# Nanobody substitutions against a Bacteroidota helix-turn-helix regulator

A lone phenylalanine stands out in the site examined here, the only aromatic residue in a patch of aliphatic side chains bordered by charged and polar ones. It belongs to the target, a helix-turn-helix transcriptional regulator from Bacteroidota, possibly represented by just one domain. The binder is a 124-residue nanobody (VHH).

Target sequence: MEKEVLLKNLGERIRKIREQKGITQKQLAHTIGKDQQSVQRLETGRVNPSVYYLYEIAKGLEIEVEFLLAMS

Starting binder: EVQLVESGGGLVQPGGSLRLSCAASGRTDGISAMGWYRQAPGKGRELVAGILSPGDLKGYADSVKGRFTISRDNAKNTLYLQMNSLRPEDTAVYYCAFNVRLRGGPIGPLIRYWGQGTLVTVSS

Here is the predicted structure of the unmutated complex.
């Protein structure tokens, strides 16, 4: 799988999970000490996130990181 | 404490179907996620399908997408996996898992509970 496709798919999964939990990008960003633009870039596949960033996102969404990575 | 019991595994021919069930008992308040995992002989465990709570967002591994359907019955605290168009590579022990947020625990940790597993064999 090419990097660009993987990052787009990951970003879409994060967006779907966040929206299903009723959380805005701003709220998620605030919970993890980031700004809304950081979350927006991640969700649109424009960032190759660090492992720690993914852990922060998963924690902010109250899920295990593996559910974040494996759900498509 | 949560106890999970899987059922529904067995031997099927390629192209066949099976439906797995996972009955949960005990304290089931605070469920944040539920999932089916599988482990083929000599391989690591992999997530097959999951449902998040609240909102019931579902997700599937690419290898099963379009063939497997995860669902749940909240009134019975039961998780299901409908497996259609089975292939020999789907042969594995299938485990259910529930992630539960403990309200009385230190800092509210997520605890994962596992079932005992149910064997699915797809013979060519």
């Amino acid at each position: 799988m090419e990097k660009e496709v993987l990052l787009k798919n990951l970003g879409e999964r994060i967006r779907k999970i966040r929206e299903q939990k009723g959380i805005t990008q701003k709220q998620l960003a605030h919970t993890i000490g980031k700004d809304q633009q950081s979350v927006q870039r991640l969700e649109t596949g424009r960032v190759n996130p660090s492992v720690y960033y993914l852990y922060e996102i998963a924690k902010g969404l109250e899920i295990e990181v593996e559910f974040l990575l494996a759900m498509s | 404490e949560v106890q999970l019991v899987e059922s529904g595994g067995g031997l099927v021919q390629p192209g066949g179907s099976l439906r797995l069930s996972c009955a949960a008992s005990g304290r089931t308040d605070g469920i944040s996620a539920m999932g089916w995992y599988r482990q083929a002989p000599g391989k690591g465990r992999e997530l097959v399908a999951g449902i998040l709570s609240p909102g019931d967002l579902k997700g599937y591994a690419d290898s099963v997408k379009g063939r497997f359907t995860i669902s749940r019955d909240n009134a019975k605290n039961t998780l299901y996996l409908q497996m259609n168009s089975l292939r020999p590579e789907d042969t594995a022990v299938y485990y259910c898992a529930f992630n539960v947020r403990l309200r009385g625990g230190p800092i509210g940790p997520l605890i994962r509970y596992w079932g005992q597993g149910t064997l699915v064999t797809v013979s060519s």

Residues are numbered sequentially along each chain, without an antibody numbering scheme. All structures and binding outcomes here are computed, and none is measured.

The phenylalanine, F67, lies in a target helix and is initially covered by binder residues A33, L47 and L52. In the binder's CDR2, L52 also reaches target I17, I63 and M71, while L57 rests on target K16, I17 and Q20. The backbones of binder S53 and G55 hydrogen-bond to target K21 and Q20, respectively. Binder Y37, L110 and R112 meet a stretch of the target that includes the acidic E62, E64 and E66.

Each step makes substitutions in the parent, the best design up to that point, and is compared with it.

## 1. G55T/K58T

The predicted effect of G55T/K58T, both in CDR2, is a decrease in binding. In the parent, the G55 backbone hydrogen-bonds to target Q20, and K58 only grazes target M71. The variant cannot be placed reliably on the target, so its contacts are unknown and this step cannot separate the two substitutions. The parent is kept.

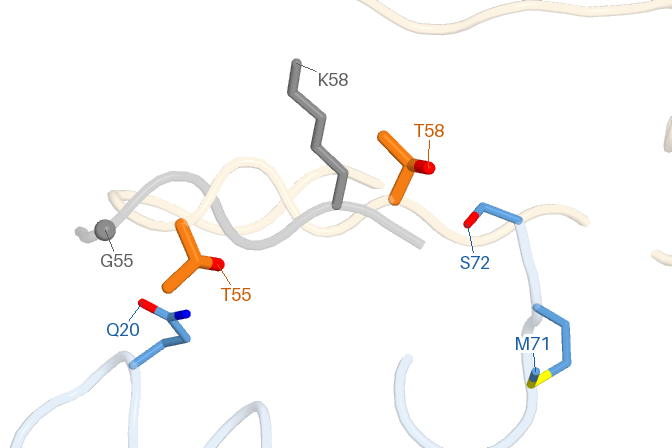
G55T/K58T near target Q20, M71 and S72, with old side chains in gray, new ones in orange and target residues in blue. Throughout, dashed lines are the polar contacts of just the one model drawn; the text goes by what most predictions agree on, which may be fewer bonds.

## 2. I107V

With I107V, the binder is predicted to be about on par with the parent. Neither side chain at this CDR3 position makes a lasting contact with the target, which probably explains why removing a methylene group matters little. Binder L52 loses its packing against target I63 at no evident cost. The substitution is not adopted.

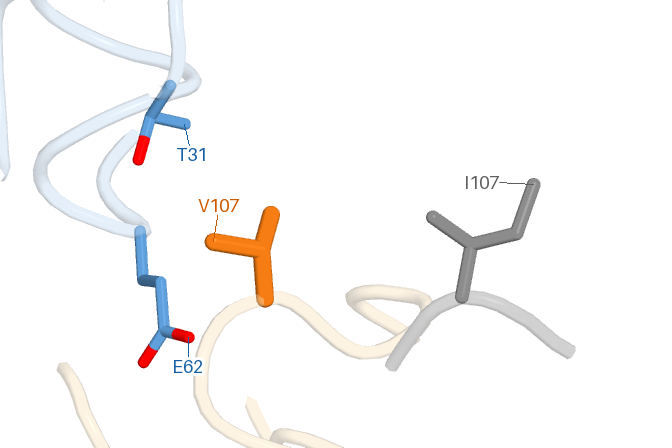
I107V with target T31 and E62, the parent overlaid on the variant's pose.

## 3. P54V/N99T

Our model estimates that P54V/N99T greatly strengthens binding. In CDR3, N99 only brushes target E64 and F67, whereas T99 hydrogen-bonds to E64, a natural pairing of hydroxyl and carboxylate. In CDR2, position 54 stays at the fringe of target Q20 and K21 as either proline or valine.

The neighboring contacts change considerably. The backbones of binder D56 and L57 gain hydrogen bonds to target Q20, and that of K58 to target R13. Binder A33 and L47 leave target F67, and L52 leaves target I63. Removing the proline ring may let CDR2 settle differently, but neither substitution is tested alone, so the gain belongs to the pair. The variant becomes the parent.

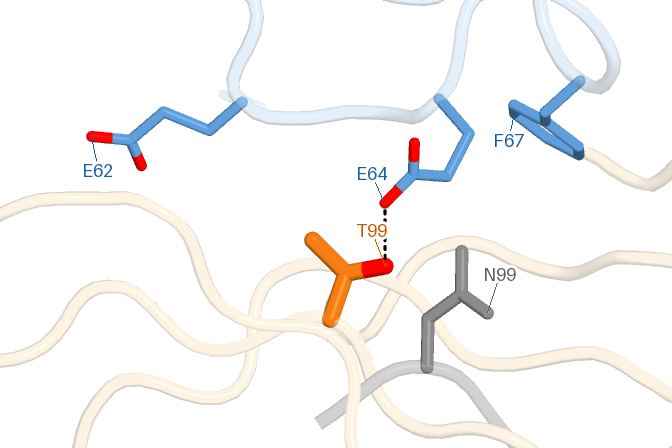
N99T with target E62, E64 and F67.

## 4. K58T

Under K58T, the predicted affinity moves upward. The backbone at this CDR2 position keeps its hydrogen bond to target R13 and adds one to S72, the last residue of the target chain. Because these bonds use the main chain, threonine probably helps indirectly, perhaps by favoring an extended backbone or by removing a positive charge near R13. K58T is carried forward, and its success here suggests that G55T caused the loss in step 1.

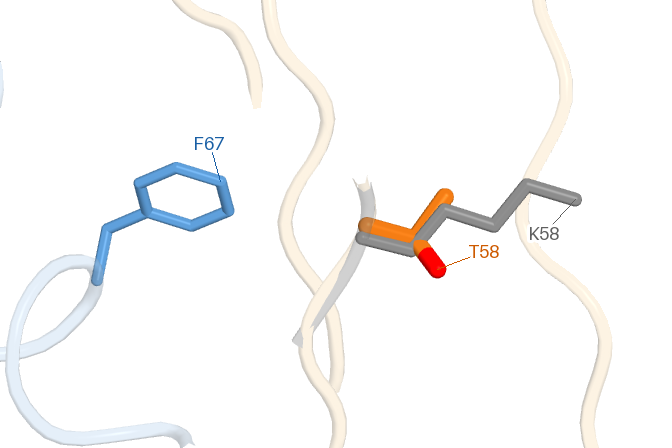
K58T with target F67.

## 5. D56T

Were the binder to take on D56T, the predicted result would be a loss of binding. In the parent, this CDR2 aspartate hydrogen-bonds to target Q20 through both backbone and side chain, and threonine preserves only the backbone interaction. Binder T58 and K65 also lose contact with target S72, although V54 gains packing on target K21. The carboxylate appears to suit the glutamine amide better than a hydroxyl does. D56 is retained.

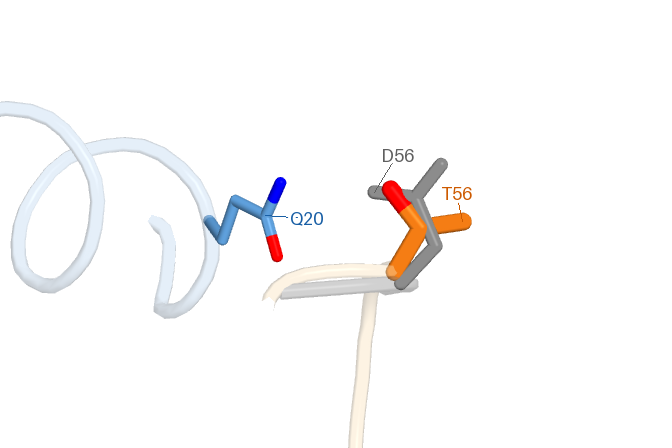
D56T with target Q20.

## 6. I51L/D56Q

For I51L/D56Q, the computed change is a large decrease in binding. In the parent's CDR2, I51 makes only marginal contact with target F67, while D56 holds target Q20. No dependable pose emerges for the variant. A longer, neutral side chain at 56 could disrupt the bonding to Q20, but altered branching at 51 may also contribute. Neither substitution is kept.

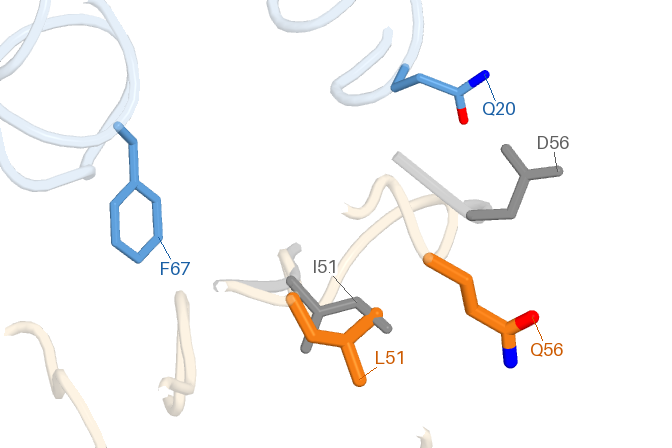
I51L/D56Q with target Q20 and F67.

## 7. G55S

The G55S binder is expected to bind far more loosely than the parent. G55 now only skims target Q20, yet serine here leaves the complex without a reliable pose, so lost direct contact is an unlikely explanation. Glycine can adopt backbone angles that are costly for other residues, and CDR2 may need these to present D56 and L57 to the target. The parent stands.

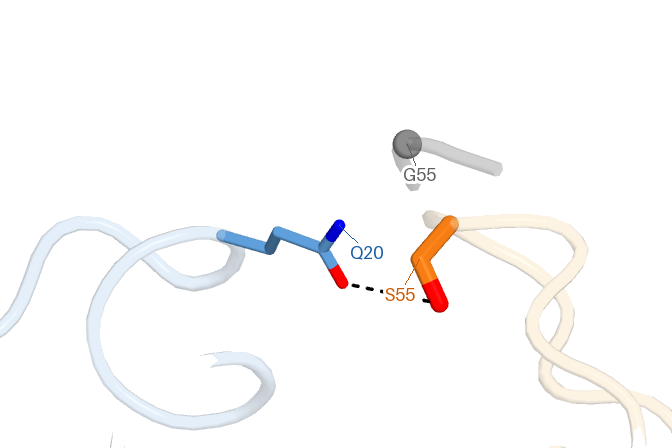
G55S with target Q20.

## 8. L52I

The model estimates that L52I sharply diminishes binding. Isoleucine keeps the leucine's packing on target I17 and F67 and adds target I63. Binder A33 and L47 return to F67, and V54 packs against target K21. However, binder D56 loses all hydrogen bonding to target Q20, and the backbone of binder S32 releases K21.

Branching closer to the backbone may shift CDR2 enough to break these polar contacts, for which the added packing apparently does not compensate. L52 is retained.

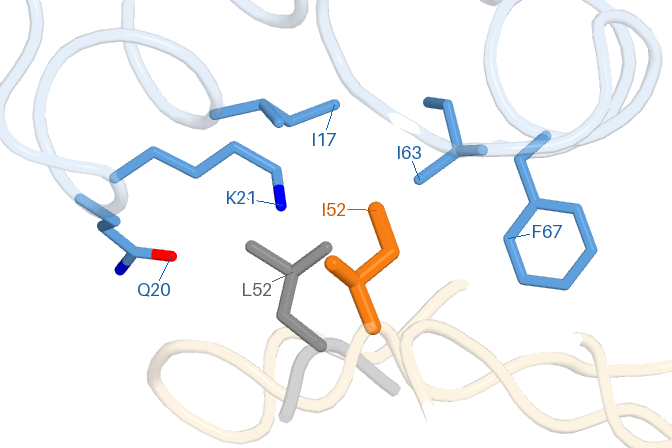
L52I among target I17, Q20, K21, I63 and F67.

## 9. G55D

Under G55D, the modelled affinity falls steeply. Glycine's glancing contact with target Q20 gives way to a complex that cannot be placed with confidence. An aspartate might in principle pair with nearby target K16, but no such benefit appears. As with serine, the likely difficulty is fitting a side chain into this part of CDR2. The substitution is discarded.

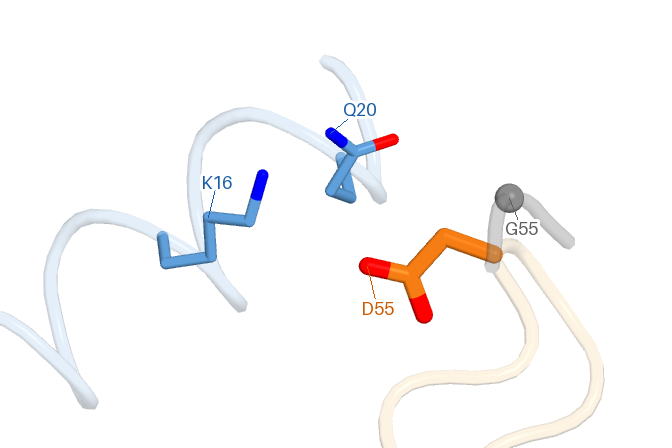
G55D with target K16 and Q20.

## 10. S32N/D56Q

Adopting S32N/D56Q would bring a large predicted loss of binding. In CDR1, S32 spans two parts of the target: its backbone hydrogen-bonds to K21, and its side chain packs on E62 and bonds to that residue's backbone. N32 keeps only the bond to the E62 backbone. Q56 has no persistent target contact, so the aspartate's hold on target Q20 is gone.

Binder L57 and T58 also lose backbone bonds to target Q20 and S72, and Y37 loses packing on target E66. New packing by binder A33, L52 and V54 does not appear to offset this. Either substitution could be responsible, and both are dropped.

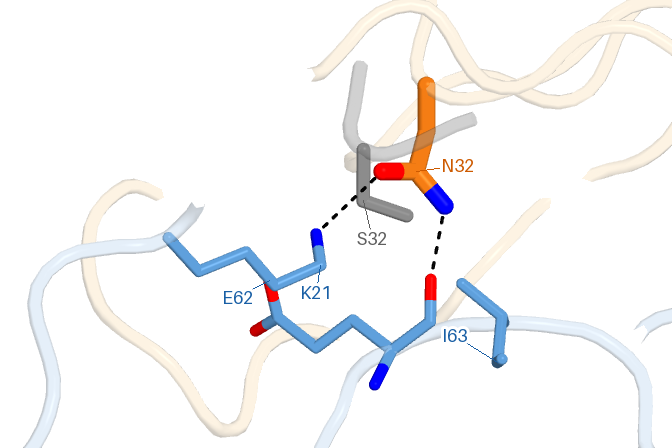
S32N with target K21, E62 and I63.

## 11. G59L

The predicted change for G59L is a large drop in binding. This CDR2 glycine lies close to target R13, F67, A70 and S72 but hardly touches them. Leucine packs on F67, as do binder A33 and L47 in this variant, while the adjacent T58 loses its backbone bonds to target R13 and S72. The added bulk plausibly props this segment away from the target. G59 is retained.

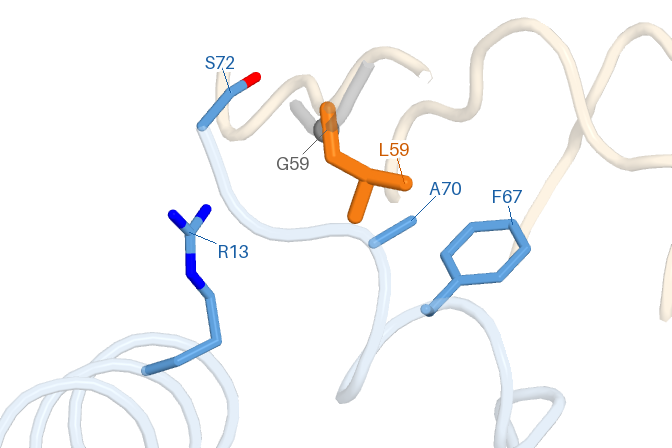
G59L among target R13, F67, A70 and S72.

## 12. S32T/R101K

With S32T/R101K, the binder is predicted to be looser than the parent. T32 preserves the serine's contacts with target E62 but not its backbone bond to target K21. In CDR3, K101 packs on E62 and forms a salt bridge with it, just as arginine does. Binder A33, V54 and T99 gain packing on target F67, K21 and E64, respectively. The missing K21 bond is the visible deficit, though a cost from lysine cannot be excluded. The parent is unchanged.

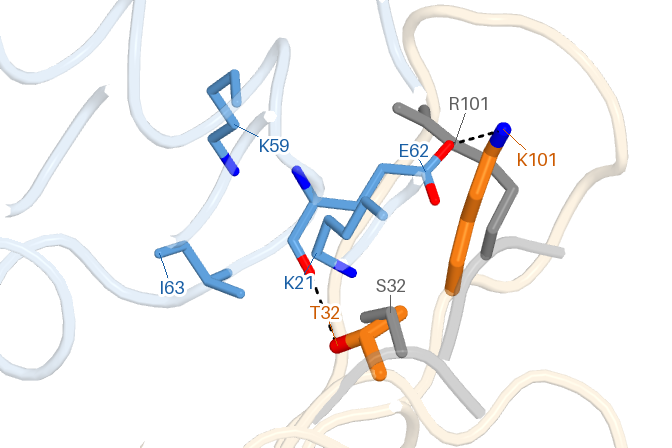
S32T/R101K with target K21, K59, E62 and I63.

## 13. S32N/L110M

Our model estimates that S32N/L110M greatly weakens binding. N32 hydrogen-bonds to target K21 through its side chain instead of its backbone and gives up target E62. In CDR3, M110 packs on E62 as leucine does. CDR2 also loosens: L52 leaves target I17, and the D56 side chain and L57 backbone lose their bonds to target Q20. Asparagine may be too large for the serine's place, although its effect is never isolated. Neither substitution is kept.

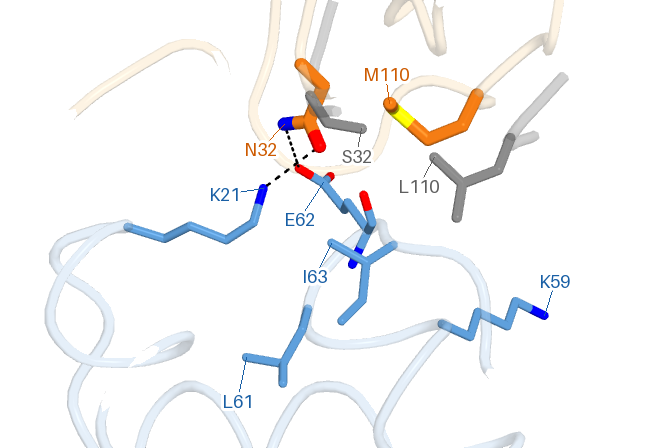
S32N/L110M with target K21, K59, L61, E62 and I63.

## 14. L52W

Under L52W, the predicted affinity declines sharply. Leucine fits against target I17 and F67, whereas the tryptophan variant has no trustworthy pose. The indole ring is probably too large for this space. Together with L52I, the result suggests that shape matters here as well as hydrophobicity. L52 stays.

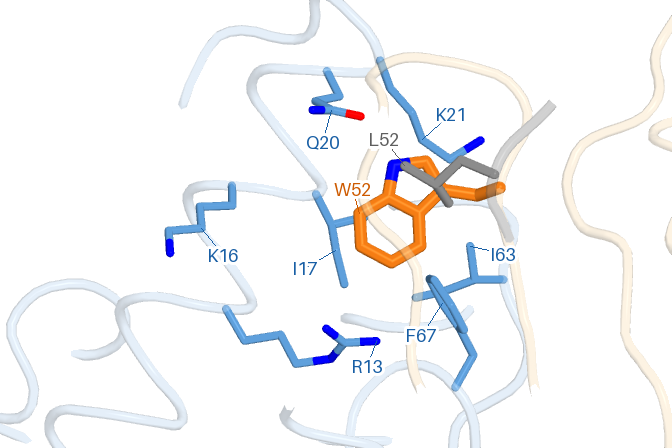
L52W overlaid on the parent's pose, among target R13, K16, I17, Q20, K21, I63 and F67.

## 15. L57V

Were the binder to carry L57V, the expected result would be an improvement in binding. Valine keeps the leucine's packing on target K16 and I17 and its backbone bond to target Q20, and it also packs against Q20. The shorter side chain may let CDR2 sit more snugly on this helix. Binder T58 loses its bond to target S72, which therefore seems dispensable. The variant becomes the parent.

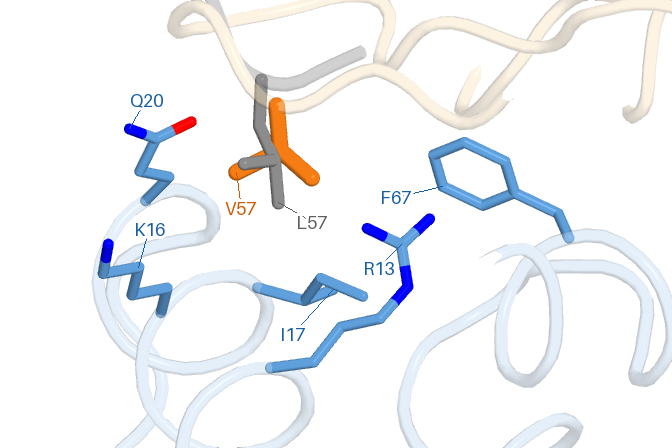
L57V among target R13, K16, I17, Q20 and F67.

## 16. G55A

For G55A, the computed effect is a large decrease in binding. Glycine still makes only slight contact with target Q20, but adding just a methyl group leaves no reliable pose. Since threonine, serine and aspartate variants behave likewise, the constraint is probably backbone geometry or lack of room, rather than charge or polarity. G55 is retained.

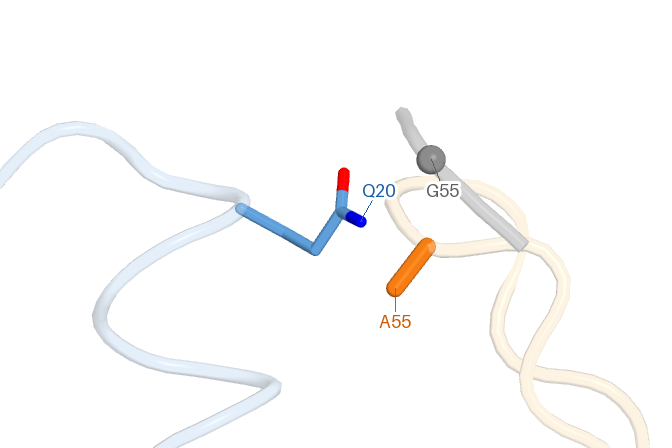
G55A with target Q20.

## 17. I107V

In the current parent, I107V is predicted to leave binding about the same. As in step 2, neither isoleucine nor valine engages the target consistently, so this CDR3 side chain appears to lie outside the working interface. The substitution is not adopted.

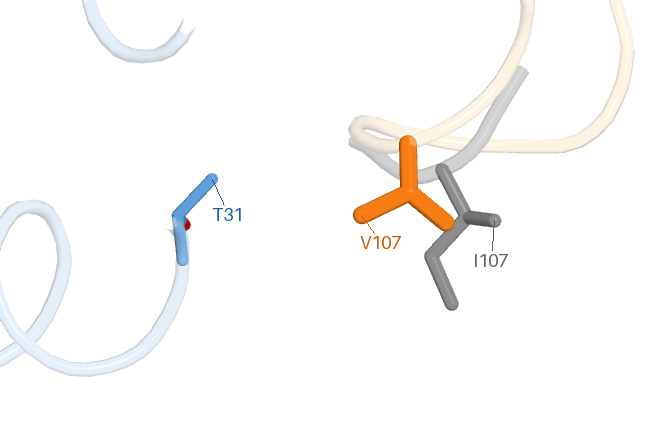
I107V with target T31.

## 18. S32T/R101K

The model estimates that S32T/R101K diminishes binding in this parent. Lysine again matches the arginine's packing and salt bridge with target E62, and threonine again holds E62 while losing the backbone bond to target K21. No other contacts change, which strengthens the suspicion that the K21 bond matters without separating the two substitutions. The parent is kept.

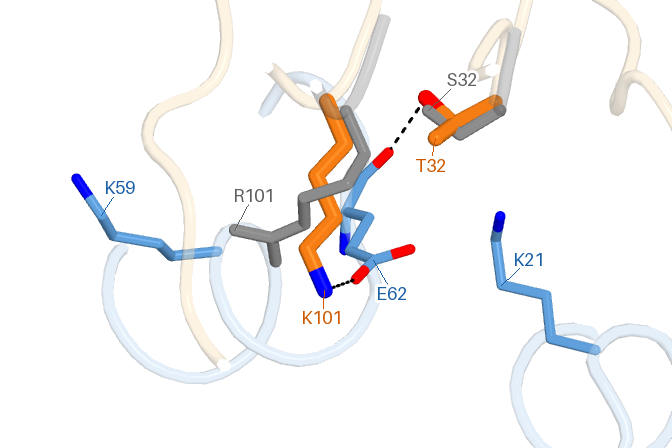
S32T/R101K with target K21, K59 and E62.

## The final design

The best design is that of step 15, which carries P54V/L57V/K58T/N99T. It is predicted to bind far better than the starting binder, and its interface is modelled with confidence.

Final binder: EVQLVESGGGLVQPGGSLRLSCAASGRTDGISAMGWYRQAPGKGRELVAGILSVGDVTGYADSVKGRFTISRDNAKNTLYLQMNSLRPEDTAVYYCAFTVRLRGGPIGPLIRYWGQGTLVTVSS

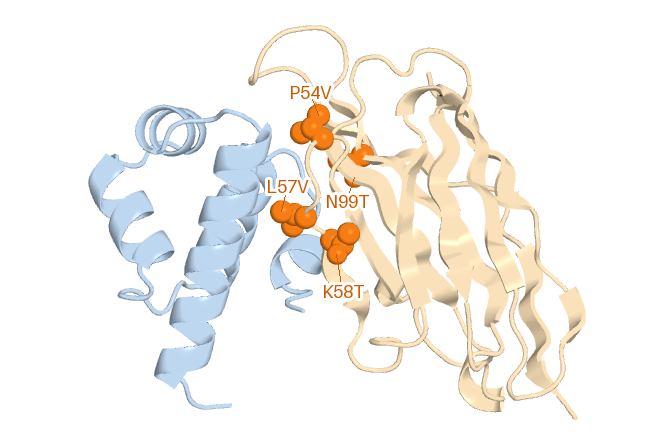
The final complex, with the target in pale blue, the binder in pale orange and side chains that differ from the start as orange spheres.

## What the target wants from a binder

The predictions favor a CDR2 that lies closely along the target helix bearing R13, K16, I17 and Q20. Target Q20 takes hydrogen bonds from the binder's D56 side chain and the backbones of D56 and V57, while target R13 bonds to the T58 backbone. Aspartate is preferred at 56, valine over leucine at 57 and threonine over lysine at 58. Leucine at 52 suits target I17 and F67, and glycine is favored at 55 and 59 despite making little contact.

The target's acidic stretch is met by hydroxyl and basic side chains. Binder S32 links target K21 and E62, T99 bonds to target E64, and Y37 to target E66. Binder R101 forms a salt bridge with target E62, and R112 does so with E64 and E66. T99 is supported only in combination with V54, and S32 only by paired substitutions. Binder L47 and L110 add packing on target E66 and E62, respectively, and binder K65 meets target M71 and S72.

The predictions disfavor any side chain tried at binder position 55, bulk at 59, isoleucine or tryptophan at 52, and threonine at 56. Extra packing on target F67 is not enough in itself, since it repeatedly accompanies weaker predicted binding when hydrogen bonds to target R13, Q20 or K21 are lost.